Fitting a helical minibinder to a DUF6876 family protein

How can a small helical protein cover a surface where exposed aromatic rings lie among acidic and polar groups? The rings offer hydrophobic contact, but polar groups buried along with them need partners to replace the water they lose. That is the problem posed by this site on a DUF6876 family protein from Burkholderiaceae.

The target sequence, which may be one domain of the protein, is: MQDKDTILRDLPNFTGTTHWYRIYPKVLLTDGTKYLADAADAYWLMDAVASHIMGREKVDSFAVVKLDVVGSAAVLTLDDGNGNVFASQDIPFTTFPLDEILVYCEWDGQRWTILLPSEH

The starting binder, 67 residues long, is: MSKGEKADKLVNQFGEILRKEVNSEEDADEAYDEFLRKAEQSLDDEEAEYLRKQLGLLRELKKSFGR

Structure prediction before any mutation:
């Protein structure tokens, strides 16, 4: 696991993606979210997002994901980009190295992609 | 190791197993039972409850794709 300062320095460098990494049949990561998963040991986060987003493509093609860490606990929320939260998960303890992270989900007609805002 | 760090790592390990090794609904249930039984031996009650909840969500997610 990389430290917080390293991750915060590196994340802004992901301004687009050249590769897509399939973690489930219909869920991809970008260069940025692949980096985040590897650097923060956070494939559990990508798994949690996938679990909440599958089926949502029937309603909308976009979601905003926010993880807020307070001490060793966290709250994960997914909203539609207009402030309407459609899923939430309390995480009683985590080792996630950042105080917060924001990622987006986009449906392209076939698959969800989990991406950084800077890659949008 | 801080509280929850072991449980968090175990959730990641189980996710890896499901992504790479499990190909059926029965396999996912079997992997859940086997992994959880071994992992709980090193956890306190709160950590074990978290692990059961998270592994359950991952098991169900994998079953939805593995059909």
């Amino acid at each position: 696991m990389q430290d917080k300062d390293t991750i915060l320095r590196d994340l802004p460098n992901f301004t687009g993606t050249t590769h897509w990494y399939r973690i489930y049949p219909k869920v991809l990561l970008t260069d940025g979210t692949k980096y985040l998963a590897d650097a923060a040991d956070a494939y559990w986060l990508m798994d949690a997002v996938a679990s909440h987003i599958m089926g949502r493509e029937k309603v909308d093609s976009f979601a905003v994901v926010k993880l807020d860490v307070v001490g060793s606990a966290a709250v994960l929320t997914l909203d539609d980009g207009n402030g309407n939260v459609f899923a939430s998960q309390d995480i009683p303890f985590t080792t996630f190295p950042l105080d917060e992270i924001l990622v987006y989900c986009e449906w392209d007609g076939q698959r969800w992609t989990i991406l950084l805002p800077s890659e949008h | 190791m801080s509280k929850g760090e072991k449980a968090d790592k175990l959730v990641n390990q189980f996710g890896e197993i499901l992504r790479k090794e499990v190909n059926s609904e029965e396999d996912a249930d079997e992997a859940y039972d086997e992994f959880l039984r071994k992992a709980e031996q090193s956890l306190d009650d709160e950590e074990a409850e978290y692990l059961r909840k998270q592994l359950g969500l991952l098991r169900e997610l994998k079953k939805s794709f593995g059909r």

The binder faces the target with its first and third helices. Nothing here is measured: the structures are predicted, and each outcome comes from comparing how a model rates the interfaces. Every variant is made from the best design so far and judged against it, and mutations always refer to the binder.

What does K3R, near the start of the first helix, do? It is predicted to be harmless, with no real gain. Lysine only grazes the target's F93, whereas arginine rests against the ring, and binder residues farther along the helix pick up contacts around the target's I23, Y24 and P25. These additions do not move the ranking, and K3 stays.

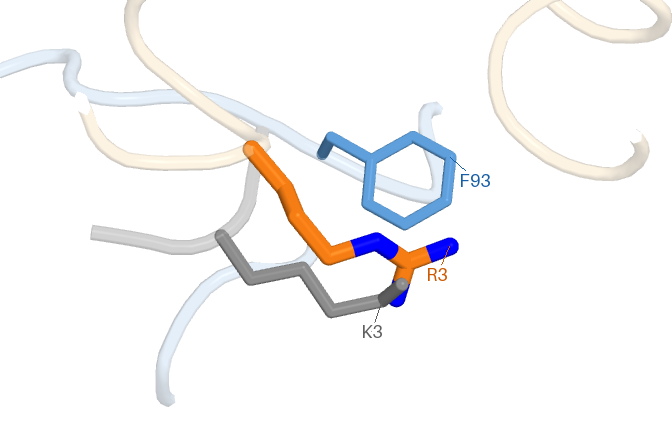
K3R beside the target's F93, with the old side chain in gray, the new one in orange and target residues in blue. The close-ups each come from a single predicted structure, whose polar contacts are dashed; the discussion ignores those that don't recur across predictions.

How does E46M/L58N, in the third helix, fare? It ranks worse. E46 lay against the target's F93 and L58 against its D47, but the model cannot place the variant with confidence, so there are no new contacts to interpret. Neither mutation can be singled out, and both are dropped.

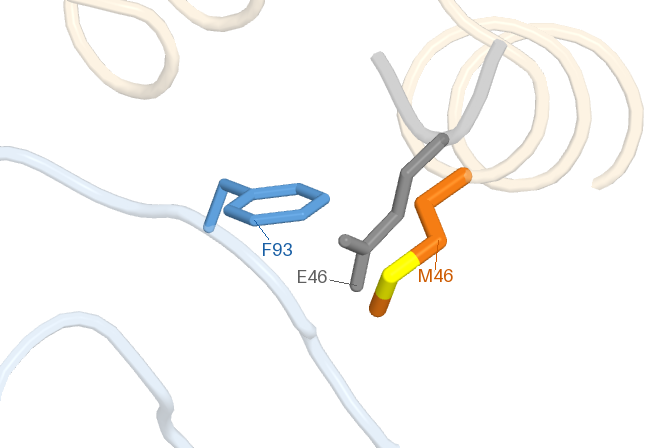
E46M and the target's F93.

What follows from N12D in the first helix? Binding is predicted to suffer. N12 sits against the target's W44 and hydrogen bonds to the backbone of D41 and W44; with aspartate, no reliable arrangement of the complex emerges. Aspartate is similar in shape but lacks the amide's hydrogen bond donor and brings negative charge near the target's D41, either of which could be the cause. N12 stays.

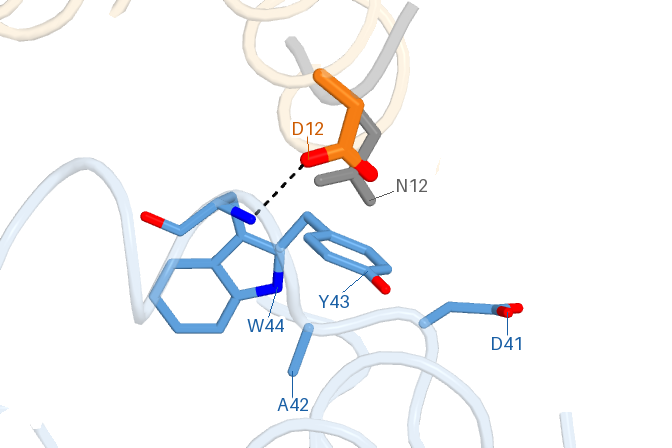
N12D with target residues D41, A42, Y43 and W44.

What about A7L/L57R, with a mutation in each interface helix? The pair is predicted to improve binding. Alanine hardly reaches the target's F93, while leucine lies against it. L57 only brushes the target's Q89, whereas arginine extends along S51 and H52 and hydrogen bonds to H52. The binder's L18, V22 and S64 also gain contacts. Either mutation could be responsible, and both are carried forward.

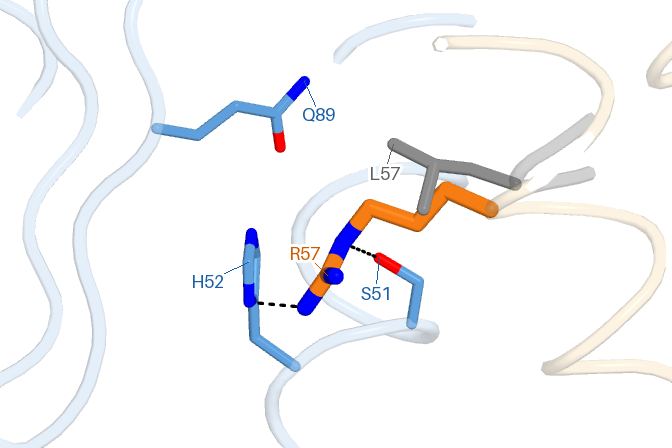
L57R with the target's S51, H52 and Q89.

How does F65I, late in the third helix, compare? By the model, it is less likely to bind. Phenylalanine spans the target's Y24, P25, K26 and M54, but isoleucine reaches only Y24 and P25, and the binder's S64 also loses M54. This patch seems to need the breadth of a ring as well as a nonpolar surface, so F65 remains.

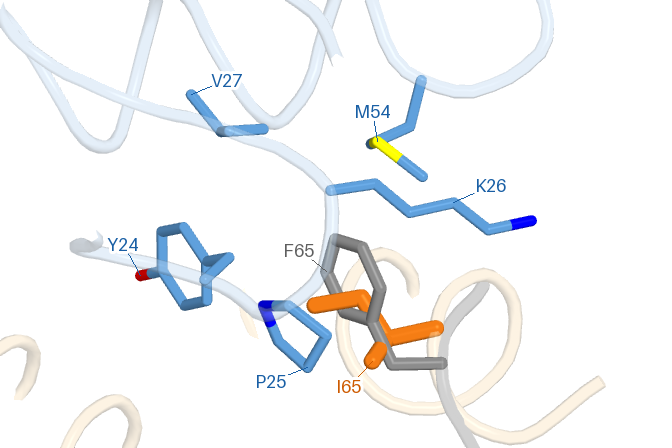
F65I among the target's Y24, P25, K26 and M54.

What happens with R57H? It is predicted to be harmful. Histidine gives up arginine's contacts with the target's S51 and H52, including the hydrogen bond, and settles against Q89. The loss may matter, or the ring may sit awkwardly in its new place; this comparison cannot tell which. R57 is retained.

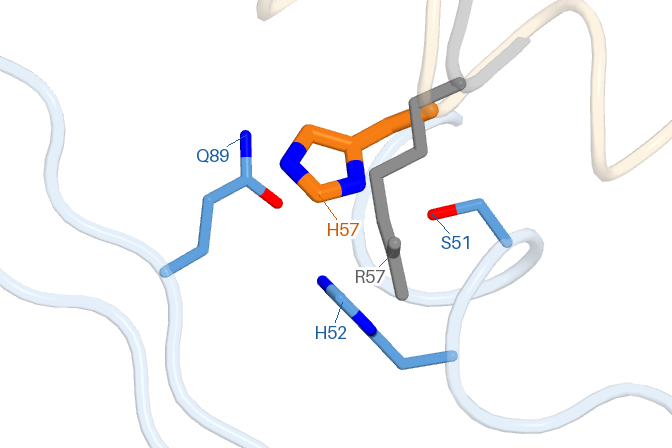
R57H with the target's S51, H52 and Q89.

And L7I, which exchanges one isomer for another? This variant ranks far better and becomes the best design so far. Both side chains contact the target's F93. With isoleucine, the binder's E47 also meets F93 and its Y50 hydrogen bonds to the target's Q89, while L18, R19 and V22 lose contacts with the target's Y24, Y43 and P25, respectively. Branching closer to the backbone may seat the binder a little differently, though the contacts do not fully explain so large a gain.

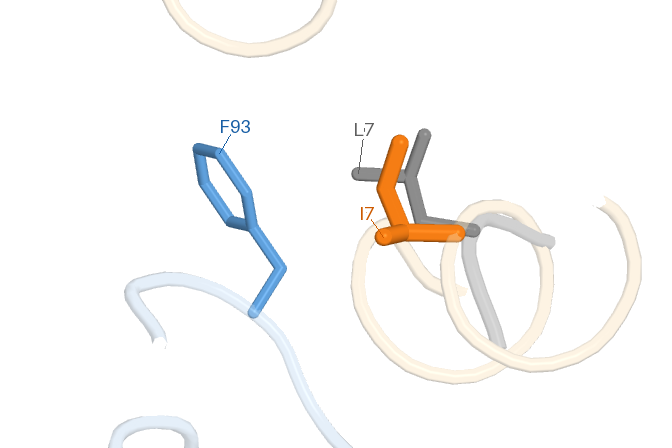
L7I next to the target's F93.

What is the effect of E5L in the first helix? The ranking is essentially unchanged. In this design glutamate only skims the target's T95, and leucine does the same. A side chain so peripheral probably has little to gain from becoming hydrophobic, and E5 stays.

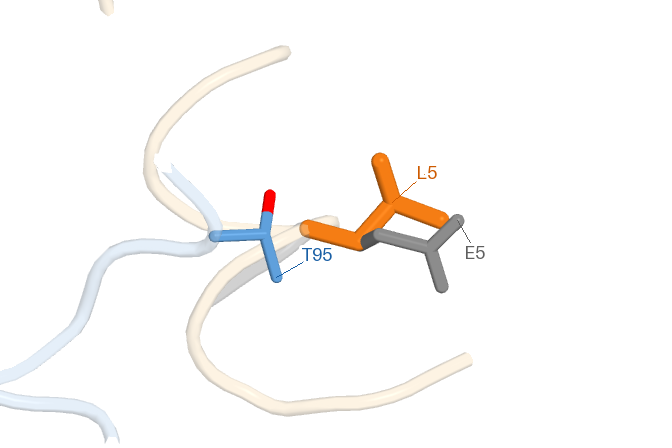
E5L near the target's T95.

How does R57N do? It is predicted to be harmless. Arginine lies along the target's S51 and H52, though by now without the hydrogen bond, and the shorter asparagine just grazes S51. Those contacts therefore seem dispensable in this design, which hints that histidine's trouble was its own fit. With nothing gained, R57 remains.

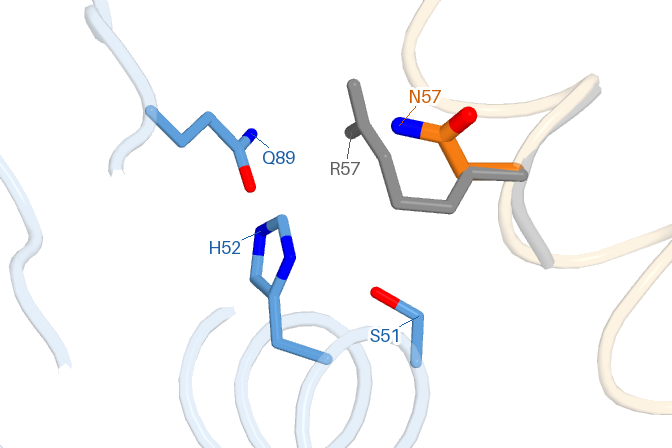
R57N with the target's S51, H52 and Q89.

What comes of I7L/Q54F? The pair is predicted to impair binding severely. Leucine still touches the target's F93, but at binder position 54 phenylalanine trades glutamine's hydrogen bond to the target's Q89 for contact with W44 and A48. The binder's Y50 loses its bond to Q89 too. Leaving that amide without these partners may be costly, but undoing L7I could explain the drop by itself. Neither mutation is kept.

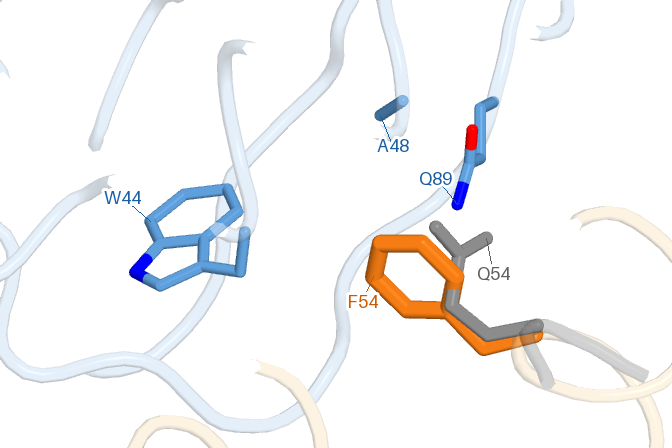
Q54F with the target's W44, A48 and Q89.

Where does E46D/L61Q, in the third helix, land? It ranks far worse and is discarded. The shorter aspartate all but loses the target's F93. L61 nestled among the target's Y24, A50, S51 and M54, whereas glutamine holds only S51, hydrogen bonding to its backbone, and the binder's F65 loses the target's K26. A polar group is probably a poor filling for this largely nonpolar pocket, although E46D may share the cost.

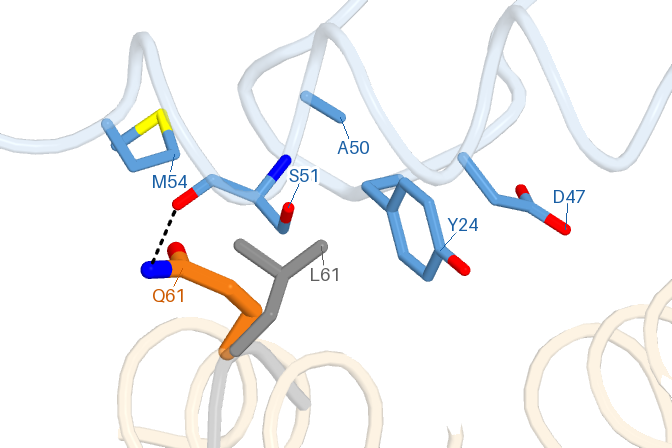
L61Q with the target's Y24, A50, S51 and M54.

What does E46P/L61D do at the same positions? The model finds it less likely to bind, and it is set aside. Proline scarcely meets the target's F93 and can disturb a helix. Aspartate touches the target's Y24 and hydrogen bonds to S51 but leaves A50 and M54. The binder's R19 and F65 also lose Y24, and its D8 loses a hydrogen bond to the target's T95. A bond to S51 again fails to rescue the variant, though the two mutations cannot be separated.

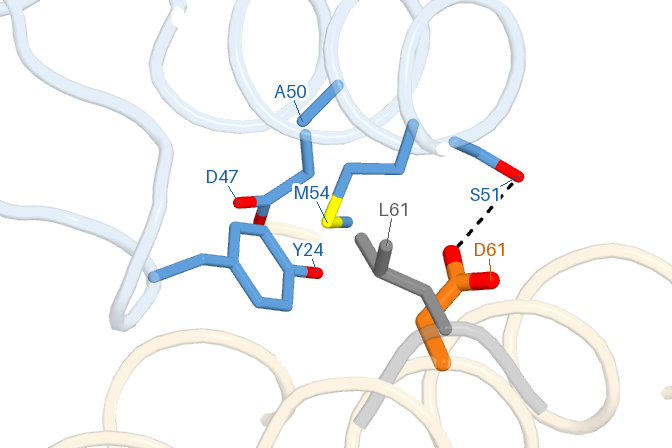
L61D with the target's Y24, A50, S51 and M54.

How is G4H, early in the first helix, received? It is predicted to be harmful. Glycine lies just within reach of the target's F93, T94 and T95. Histidine presses against F93, T94 and S72 and hydrogen bonds to S72, but the bond from the binder's Y50 to the target's Q89 disappears. The added bulk may nudge the binder out of position, so more local contact need not mean a better design. G4 stays.

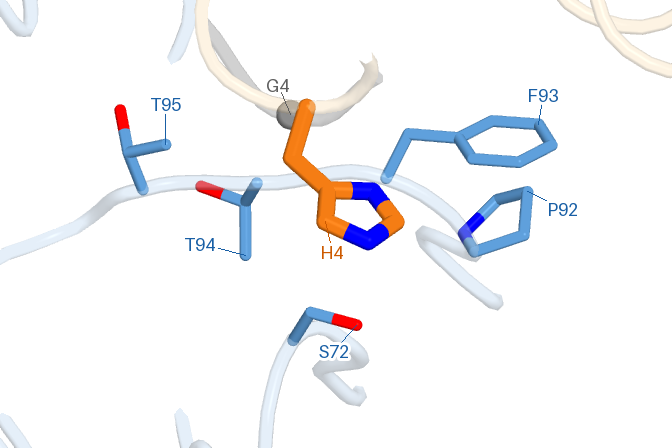
G4H with the target's S72, F93, T94 and T95.

What does N12F bring? The variant ranks far worse. Here asparagine hydrogen bonds to the target backbone at D41, Y43 and W44 and rests against W44. Phenylalanine cannot make those bonds and contacts only Y43, while the binder's R19 loses the target's Y24. Together with N12D, this suggests that the site calls for a compact, neutral amide, and N12 is kept.

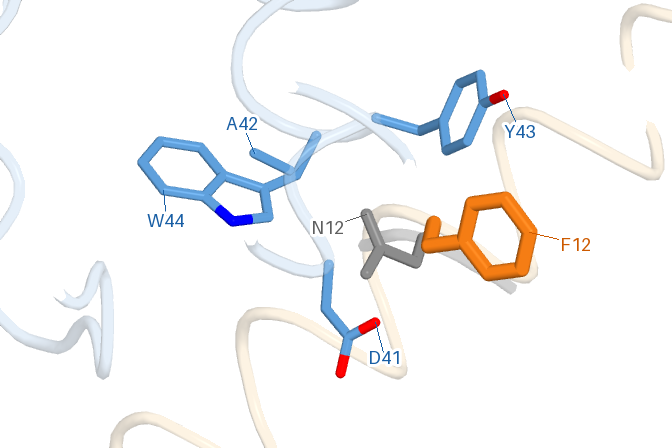
N12F with target residues D41, A42, Y43 and W44.

What is the result of R19M/F65L? Predicted binding is greatly impaired, and both are dropped. Methionine keeps the target's I23 but loses arginine's contact with Y24 and its salt bridge to D47. Leucine covers the target's Y24, P25 and M54 but misses K26, as isoleucine did. A smaller side chain at position 65 is thus a plausible cause, but the share due to R19M is unknown.

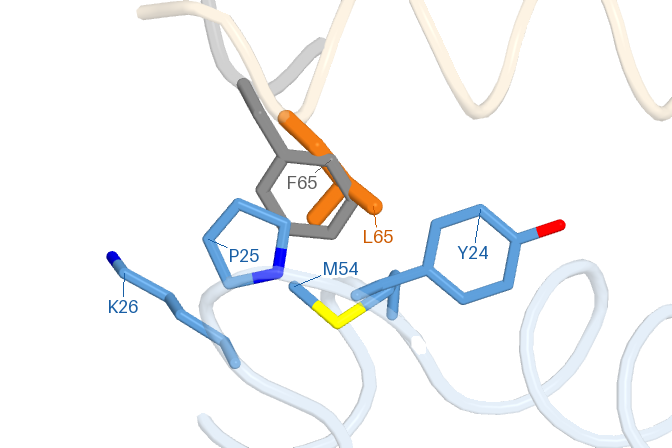
F65L among the target's Y24, P25, K26 and M54.

What about G66F, at the end of the third helix? It is predicted to be helpful and is carried forward. Neither glycine nor phenylalanine makes lasting contact with the target. Elsewhere, the binder's K62 gains the target's Y24 as R19 loses it, and the binder's D8 loses a hydrogen bond to the target's T95. Replacing a flexible glycine may steady the helix beside F65, but the contacts offer no direct explanation.

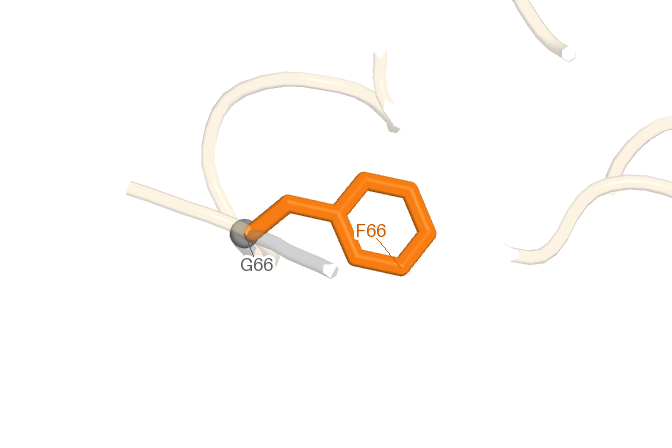
G66F, with no target residue close enough to be drawn.

How does E46L compare? It ranks about level. Leucine lies against the target's F93 just as glutamate does, and the binder's D8 regains its bond to the target's T95. The negative charge thus seems unnecessary here, and a more hydrophobic side chain earns nothing. E46 stays.

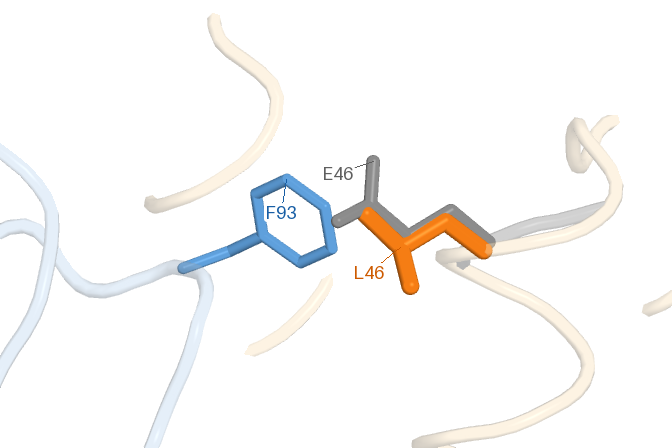
E46L beside the target's F93.

What does E5L/R57E do? By the model, it is about as likely to bind as the best design so far. Position 5 still only skims the target's T95, and glutamate at 57 gives up S51 and H52 without finding a stable partner. The binder's D8 bonds to the target's T95, and its Y50 touches F93. Tolerance of a charge reversal supports the view that R57 is not essential. Neither mutation is adopted.

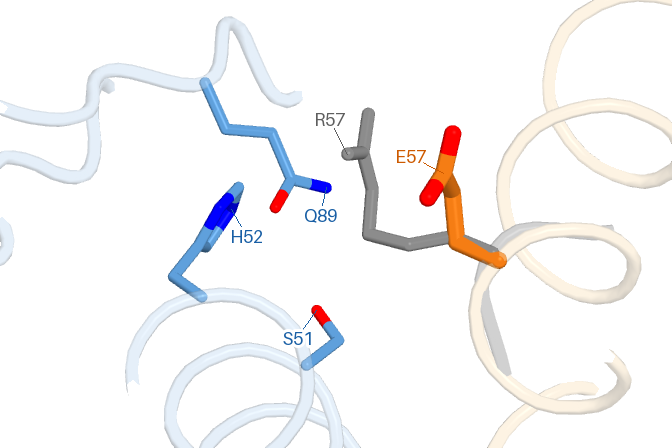
R57E with the target's S51, H52 and Q89.

What happens with R19Y in the first helix? It is predicted to be harmless. Arginine touches the target's I23 and forms a salt bridge with D47, whereas tyrosine merely brushes the target's R22 and I23. The salt bridge therefore appears dispensable here, which cautions against blaming its loss for the R19M/F65L result. R19 remains.

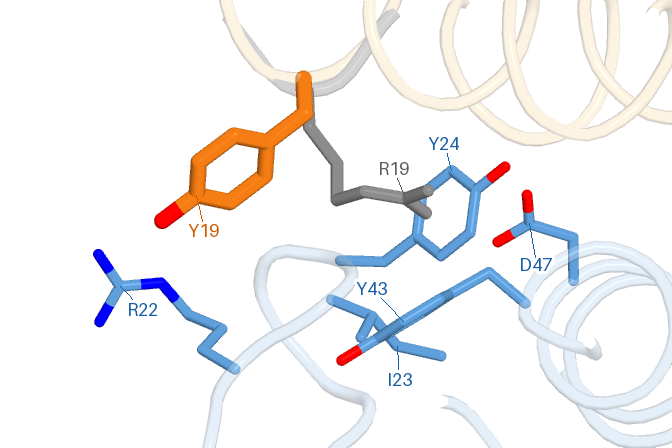
R19Y with the target's R22, I23 and D47.

The best design overall carries A7I/L57R/G66F. It ranks far better than the start, and its interface is predicted with confidence.

Its sequence is: MSKGEKIDKLVNQFGEILRKEVNSEEDADEAYDEFLRKAEQSLDDEEAEYLRKQLGRLRELKKSFFR

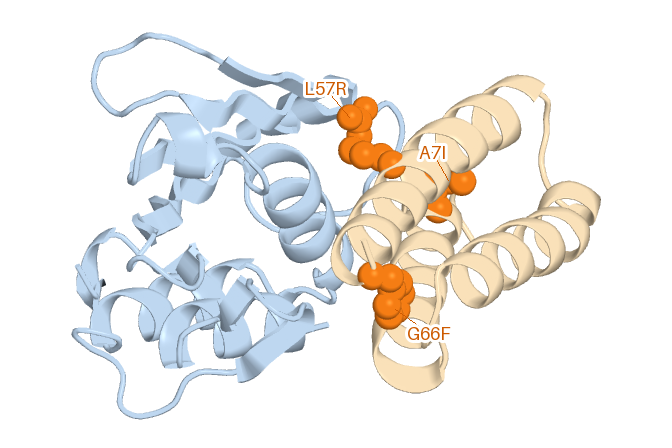
The final complex, with the target in pale blue, the binder in pale orange and the side chains that differ from the start as orange spheres.

What, then, does this target want from a binder? In the first helix, the predictions favor isoleucine at position 7 against the target's F93, clearly ahead of leucine, and asparagine at 12 to hydrogen bond with the target backbone at D41, Y43 and W44. The binder's D8 and V11 also cover W44, though neither was varied.

In the third helix, they favor a broad aromatic ring at 65 across the target's Y24, P25, K26 and M54, and phenylalanine over glycine at 66, probably for an indirect reason. Leucine at 61 and hydrogen bonds from the binder's Y50 and Q54 to the target's Q89 also accompany the best design, but no variant isolates their contributions.

Binder positions 3, 5, 19, 46 and 57 each accept at least one substitution with little predicted effect. The predictions argue against histidine at 4 or 57, aspartate or phenylalanine at 12 and a smaller aliphatic side chain at 65, and, less certainly, against a polar residue in the pocket that L61 fills.